Student: The target is a UPF0042 nucleotide-binding protein from Streptomycetaceae: MSQPERRLCVISFGFLHAEPPIEADMIIDLRPLRDPHIDPALREMTARDQAVVDTVLRTPGIPEHITGAAFHAHRELTEGFDVTTAVGCSGGRHRAPVVAEHVAAAVREYGWPVDVIHRDLDKPVVNR

The starting nanobody, numbered sequentially along its chain, is: AVQLQASGGGFVQPGGSLRLSCAASGFTSQPRYMNWFRQAPGKEREFVSEINGTGGTTYYADSVKGRFTISRDNSKNTVYLQMNSLRAEDTATYYCAKVVPIQGSPTPYLYWGQGTQVTVSS

Predicted complex (target, then binder):
């Protein structure tokens, strides 16, 4: 079995905190999809809470973004590039960290090492 | 801080040459797509050239094809634009940019560098 030669870094972020990470090679913009923040019960929770994870994963469009991002990363890694994928939502606390973790899991299933960074998960809520 | 700095602009006579540089500092990996754009006074910023991460694939606007050559040196994290046979209409501020695709969008995200002035006397 050959060693992993390349790796993926997945960075979750919130557009309300700062622009996307400049090191990104691909951006996944989740803002057009349904925002769990609309649900008052989830508003004070984060991607660390299973209720948020379940809600995000059941949102129409989310599985397609995960699959597409994982395939893109797999193709780039196969061609010999390190890859940084940036996954963004408004606050960086609900959708983006959940999707980032699942993209990472999918790319690991392709056989690549993956680092995950949650840039804004622990930052204060930005009201809008 | 991660930055893109364009340099190498100046005054040149028609038919002359200049080489622009775009140094990328603070990046942990080499940018995958780098572009040159230019903006003449009173005009919109326009595409000039693009190079991929390895330097193996390049694209040019029709107005500069055959005269300009984009290249890169990944050991220096620097992209170059060699401009030959310069014309008055090439007078503009030249900008480099890192281009990042957004999944499912026809419009990418662009990180802009500072511009450098190129002036070709008529």
């Amino acid at each position: 079995m050959s060693q992993p030669e390349r790796r993926l870094c997945v960075i979750s972020f919130g557009f309300l905190h700062a622009e996307p990470p400049i090191e990104a090679d691909m951006i996944i913009d989740l803002r057009p999809l349904r925002d769990p923040h609309i649900d008052p019960a989830l508003r004070e929770m984060t991607a660390r809470d299973q209720a948020v994870v379940d809600t995000v994963l059941r949102t129409p469009g989310i599985p397609e973004h995960i699959t597409g991002a994982a395939f893109h990363a797999h193709r780039e890694l196969t061609e010999g590039f390190d890859v940084t994928t940036a996954v963004g939502c408004s606050g960086g606390r609900h959708r983006a960290p959940v999707v980032a973790e699942h993209v990472a899991a999918a790319v690991r299933e392709y056989g690549w090492p993956v680092d995950v960074i949650h840039r804004d998960l622990d930052k204060p809520v930005v009201n809008r | 801080a991660v930055q893109l700095q364009a340099s190498g602009g100046g005054f040149v006579q028609p038919g002359g040459s200049l080489r622009l540089s775009c140094a990328a500092s603070g990046f942990t990996s080499q940018p995958r797509y780098m572009n040159w754009f230019r903006q003449a006074p009173g005009k919109e910023r326009e595409f000039v050239s693009e190079i991929n991460g390895t330097g193996g694939t390049t694209y040019y606007a029709d107005s500069v094809k055959g005269r300009f050559t984009i290249s890169r040196d990944n050991s220096k994290n620097t992209v170059y634009l060699q401009m030959n046979s310069l014309r008055a209409e090439d007078t503009a501020t030249y900008y480099c940019a890192k281009v990042v695709p957004i999944q499912g969008s026809p419009t990418p995200y662009l990180y802009w560098g500072q511009g450098t002035q190129v002036t070709v006397s008529s």

Tutor: The structures and binding outcomes here are all predictions, with no measurements behind them.

Student: How does a binder with valine in place of Arg32 and threonine in place of Ile102 compare with the start?

Tutor: Its predicted affinity is a close match, so the start stays. In CDR1, valine gives up a salt bridge to target Glu76 but lies against that residue, Asp25 and Phe81. In CDR3, threonine touches target Ile27 as isoleucine does. New contacts elsewhere, including a backbone hydrogen bond from binder Gln103 to target Asp29, may compensate.

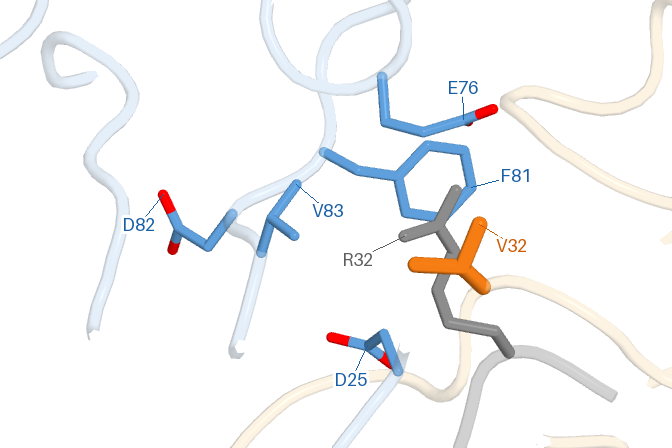
Valine (orange) in place of Arg32 (gray), with target Asp25, Glu76 and Phe81 (blue). In every panel, a dashed line is a polar contact in that particular model; the discussion ignores those that don't recur across predictions.

Student: Would arginine in place of Tyr109 be preferred?

Tutor: No, neither is predicted to bind better, so tyrosine stays. Both rest against target Pro20 and Ile27, and arginine turns a hydrogen bond with Glu19 into a salt bridge. That may be offset as binder Phe27 and Tyr111 lose contacts with the same target loop.

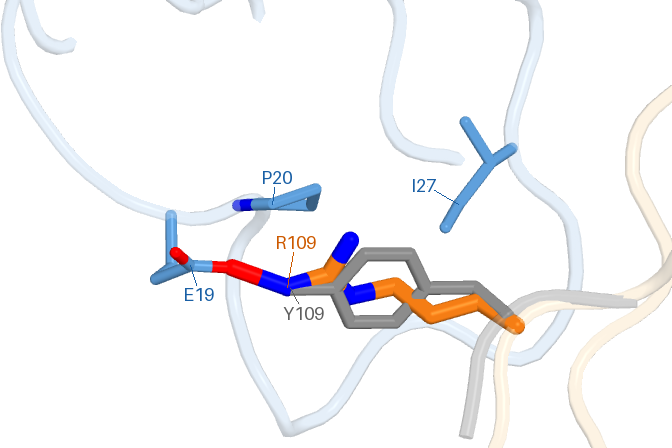
Arginine in place of Tyr109, with target Glu19, Pro20 and Ile27.

Student: Good or bad for binding: leucine in place of Val100?

Tutor: Bad, by prediction. This CDR3 valine fits against target Ala24, Asp25, Met26 and Ile27, while leucine keeps only Ala24 and Ile27. The spot seems to suit a shorter, beta-branched side chain.

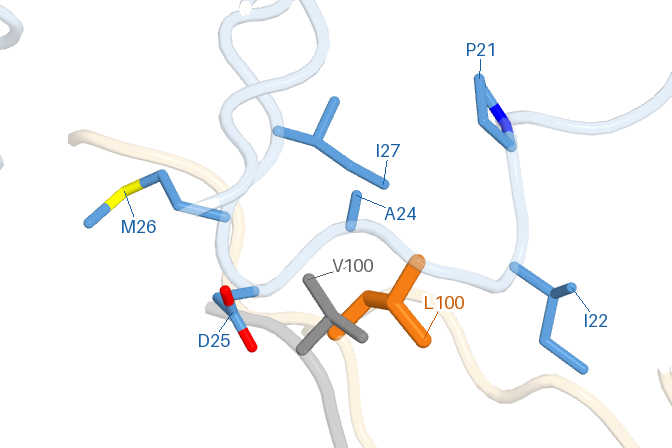
Leucine in place of Val100, with target Ala24 through Ile27.

Student: Is tyrosine in place of Lys98 a gain-of-affinity mutation?

Tutor: No, it reduces predicted affinity. From the base of CDR3, lysine hydrogen-bonds to the backbone of target Ile22 and Ala24. Tyrosine keeps only the Ala24 bond, and binder Phe27 leaves target Ile22. A rigid ring may fit this loop less well than a flexible amine.

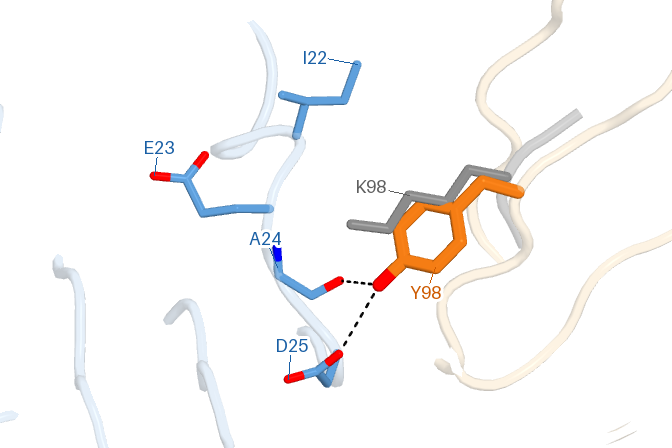
Tyrosine in place of Lys98, with target Ile22 through Asp25.

Student: How does isoleucine in place of Pro101 compare with the best design so far?

Tutor: It falls short in the predictions. Isoleucine keeps the backbone hydrogen bond with target Ile27 and adds one with Asp25, but loses proline's contact with target Met26. Binder Ile102 also comes away from target Ile27. Nonpolar packing along this strand may outweigh the added bond.

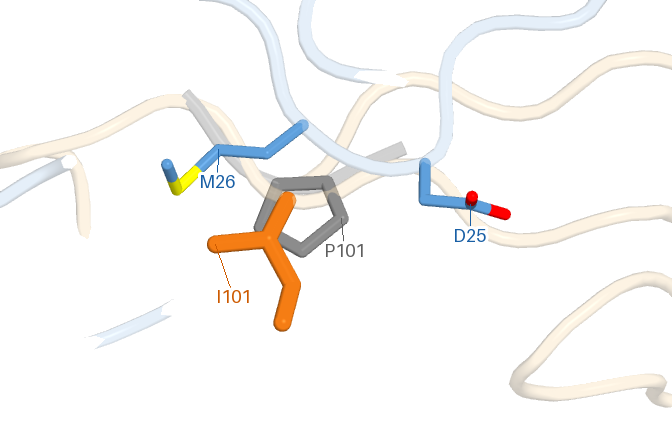
Isoleucine in place of Pro101, with target Asp25 and Met26.

Student: Would leucine in place of Gln103 be preferred?

Tutor: No, modelled binding is about the same, so glutamine stays. Leucine loses the hydrogen bonds to His65 and Ala69 in a target helix but settles against both, keeping the backbone bond with target Ile27. Nonpolar contact apparently stands in for polar contact.

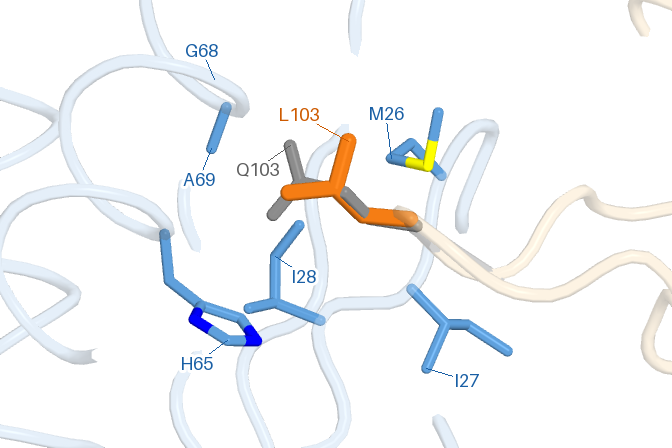
Leucine in place of Gln103, with target Ile27, His65 and Ala69.

Student: Good or bad: leucine in place of both Ile102 and Tyr109?

Tutor: Bad for predicted binding. Leu102 adds contact with target Asp29, a poor partner for a hydrocarbon. Leu109 still touches target Pro20 and Ile27 but cannot hydrogen-bond to Glu19. Either mutation could be responsible.

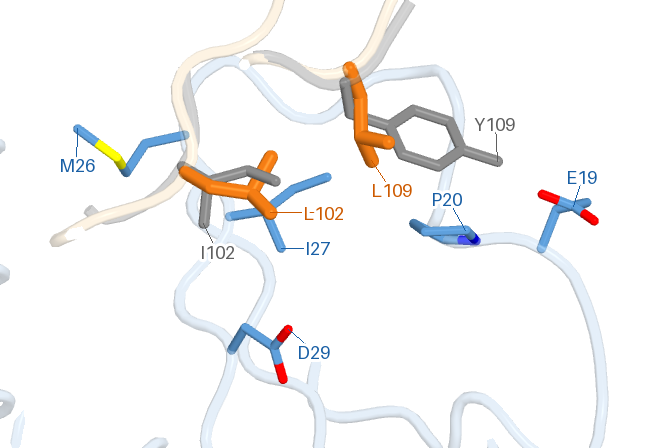
Leucine in place of Ile102 and Tyr109, with target Glu19, Pro20, Ile27 and Asp29.

Student: Does affinity rise with alanine in place of Val99 and arginine in place of Tyr109?

Tutor: Yes, predicted affinity improves, making this the best design so far. Arginine again forms a salt bridge with target Glu19, but alone it makes little difference, so alanine seems to matter, by itself or in combination. Neither residue at binder position 99 steadily touches the target, so the contacts do not explain the gain.

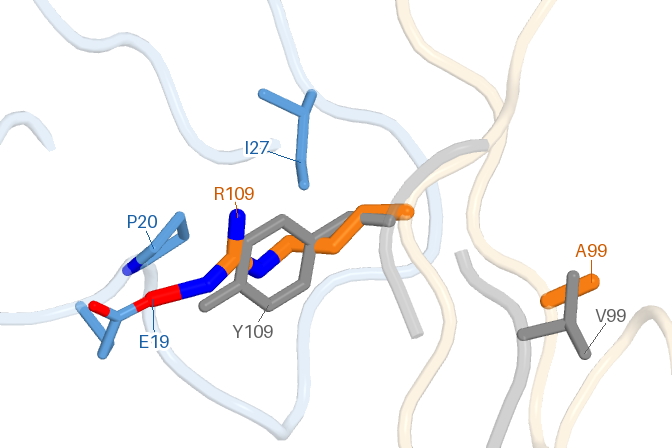
Alanine in place of Val99 and arginine in place of Tyr109, with target Glu19, Pro20 and Ile27.

Student: How does aspartate in place of Ser29, with phenylalanine in place of Lys98, compare with that design?

Tutor: It is predicted to fall far short, and no reliable bound arrangement emerges. Aspartate might be repelled by target Asp25 and Asp82, which serine grazes, and phenylalanine cannot make lysine's side-chain hydrogen bonds. Their effects cannot be separated here.

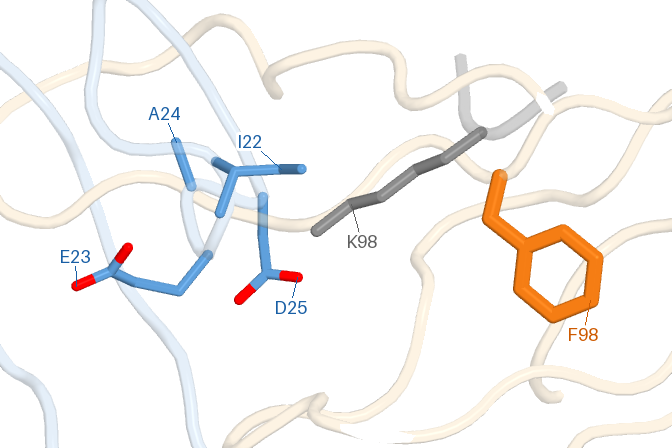
Phenylalanine in place of Lys98, overlaid on the earlier design's pose, with target Ile22 through Asp25.

Student: Would tyrosine in place of Gly53 be preferred?

Tutor: No, the best design so far is expected to bind better. This CDR2 glycine only brushes target Phe81, whereas tyrosine lies against it, so the contacts leave the loss unexplained. Perhaps the binder's loop needs glycine's flexibility.

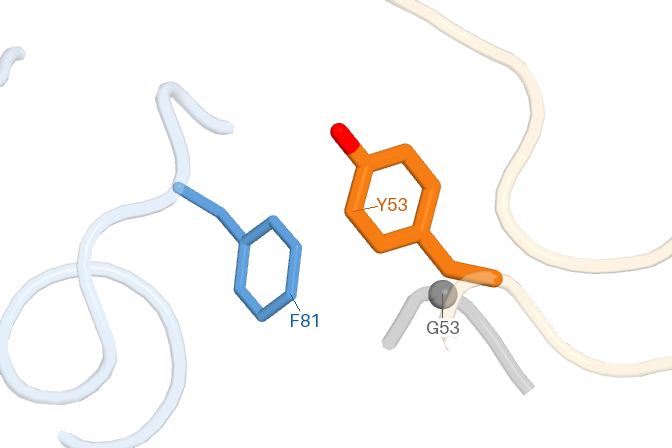
Tyrosine in place of Gly53, with target Phe81.

Student: Good or bad: asparagine in place of Ser29?

Tutor: Good, by prediction, and it is carried forward. Serine hardly reaches the target, while asparagine hydrogen-bonds to its Asp25 and Thr84 and rests against Asp82. A longer, neutral amide seems well suited to this acidic patch.

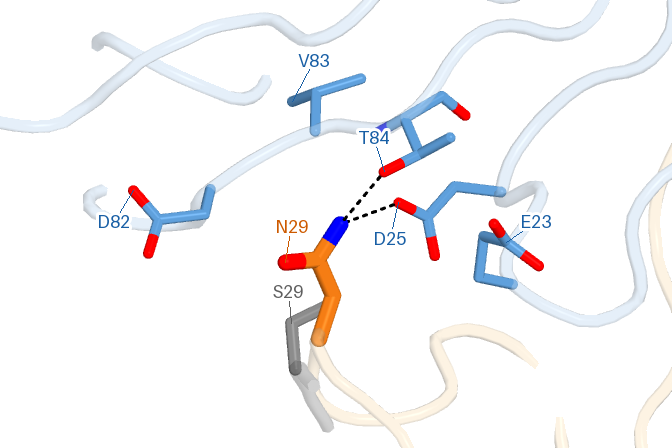
Asparagine in place of Ser29, with target Asp25, Asp82 and Thr84.

Student: Is methionine in place of Asn29 a gain-of-affinity mutation?

Tutor: No, computed affinity drops sharply. The hydrogen bonds to target Asp25 and Thr84 vanish, and methionine finds no lasting contact. That suggests the patch rewards well-placed polar groups more than length.

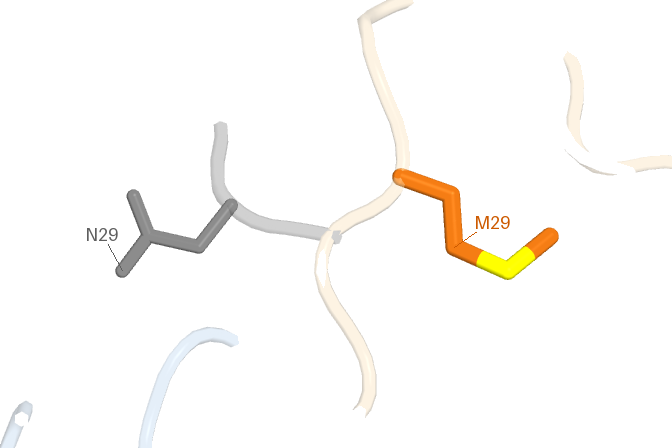
Methionine in place of Asn29, with the earlier binder overlaid on the new pose.

Student: How does valine in place of Ile102 compare with the best design so far?

Tutor: It matches closely in predicted affinity, and isoleucine stays. Both touch target Ile27, so isoleucine's extra carbon appears to add little.

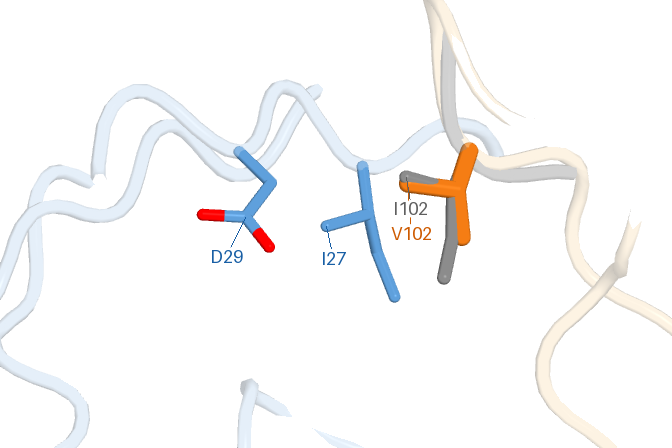
Valine in place of Ile102, with target Ile27 and Asp29.

Student: Would isoleucine in place of Lys98 be preferred?

Tutor: No, the lysine version is predicted to bind better. Isoleucine loses the hydrogen bonds to target Ile22 and Ala24 and makes no steady contact, while binder Val100 leaves target Ala24. As with tyrosine, the fit around this loop may suffer.

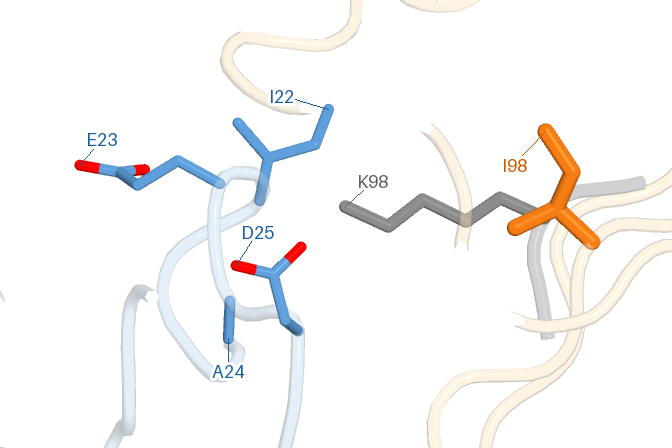
Isoleucine in place of Lys98, with target Ile22 through Asp25.

Student: Good or bad: threonine in place of Tyr111?

Tutor: Good for modelled binding, and it becomes the best design so far. Tyrosine, at the end of CDR3, leans on target Ile22, which threonine scarcely reaches, and binder Lys98 loses its hydrogen bonds to the target. However, binder Gln30, Thr54 and Gln103 gain packing with target Phe81, Glu79 and His65, respectively. The smaller residue may let the binder settle differently.

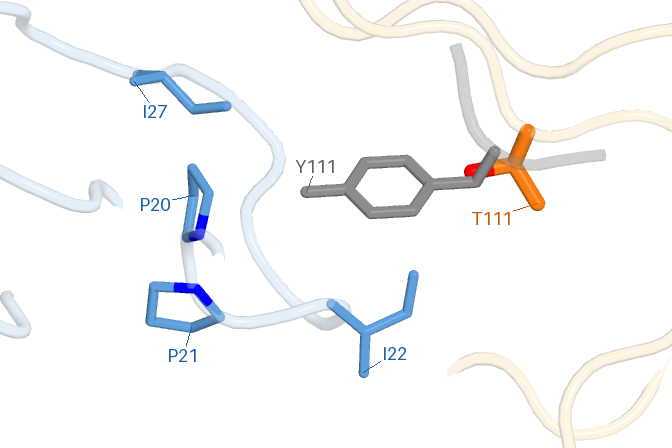
Threonine in place of Tyr111, with target Pro20, Pro21 and Ile22.

Student: Does affinity rise with lysine in place of Arg32 and valine in place of Arg109?

Tutor: No, predicted affinity falls steeply. Arg32 by now forms salt bridges with target Asp25 and Glu76, and lysine keeps only the Asp25 bridge. Arg109 hydrogen-bonds to the backbone of target Pro20, Pro21 and Ile22, whereas valine merely touches Ile27. Arginine's broad, hydrogen-donating tip may matter at either position or both.

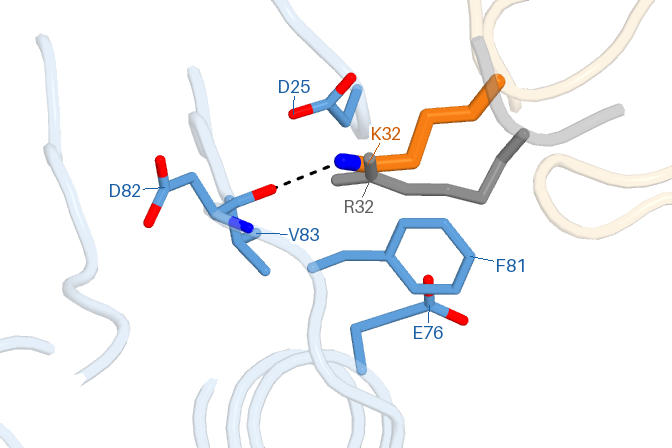
Lysine in place of Arg32, with target Asp25, Glu76 and Phe81.

Student: How does tyrosine in place of Arg32, with isoleucine in place of Gly53, compare with the best design so far?

Tutor: It falls far short in the predictions, with no dependable placement on the target. Tyrosine cannot form arginine's salt bridges, and isoleucine may crowd CDR2 near target Phe81, but both explanations are inferences.

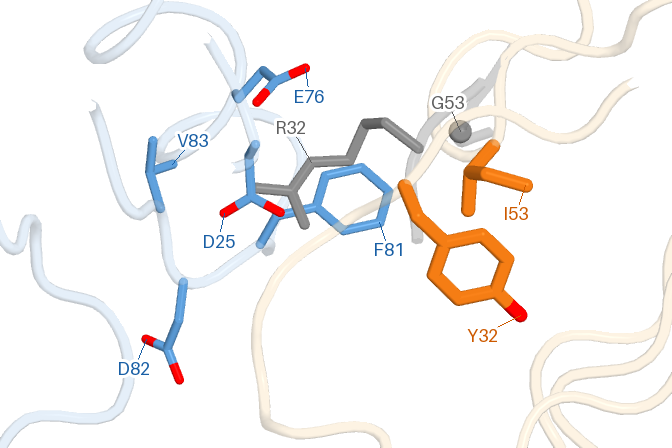
Tyrosine in place of Arg32 and isoleucine in place of Gly53, overlaid on the earlier design's pose, with target Asp25, Glu76 and Phe81.

Student: Which variant ranks highest overall?

Tutor: The one carrying Asn29, Ala99, Arg109 and Thr111. It is predicted to bind far better than the start, with a confidently modelled interface: AVQLQASGGGFVQPGGSLRLSCAASGFTNQPRYMNWFRQAPGKEREFVSEINGTGGTTYYADSVKGRFTISRDNSKNTVYLQMNSLRAEDTATYYCAKAVPIQGSPTPRLTWGQGTQVTVSS

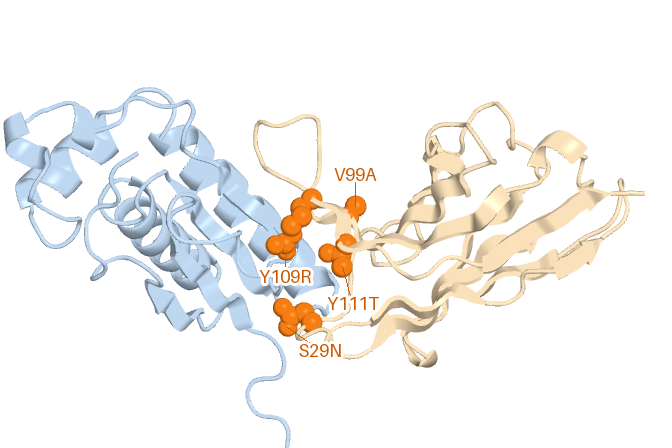
The final complex, with the target pale blue, the binder pale orange and side chains that differ from the start as orange spheres.

Student: What does this target want from a binder?

Tutor: The predictions favor a CDR3 that follows the target strand around Ile27, with backbone hydrogen bonds from binder Pro101 and Gln103 and compact nonpolar packing from Val100 and Pro101. Binder position 102 tolerates valine, and 103 tolerates leucine. Beside the target loop from Pro20 to Ile22, they favor binder Arg109 as a hydrogen-bond donor, accompanied by the small Ala99 and Thr111.

For the target's acidic patch, they favor a neutral amide at binder position 29. Binder Arg32 bridges target Asp25 and Glu76, although an early paired variant tolerates valine there, and binder Gln30, Arg32 and Thr54 gather around target Phe81.

They disfavor methionine at binder position 29, tyrosine at 53, leucine at 100 and isoleucine at 101, as well as the paired replacements of Arg32 with Arg109 or Gly53. Lysine also outranks tyrosine and isoleucine at 98, though its hydrogen bonds to the target are absent from the final model.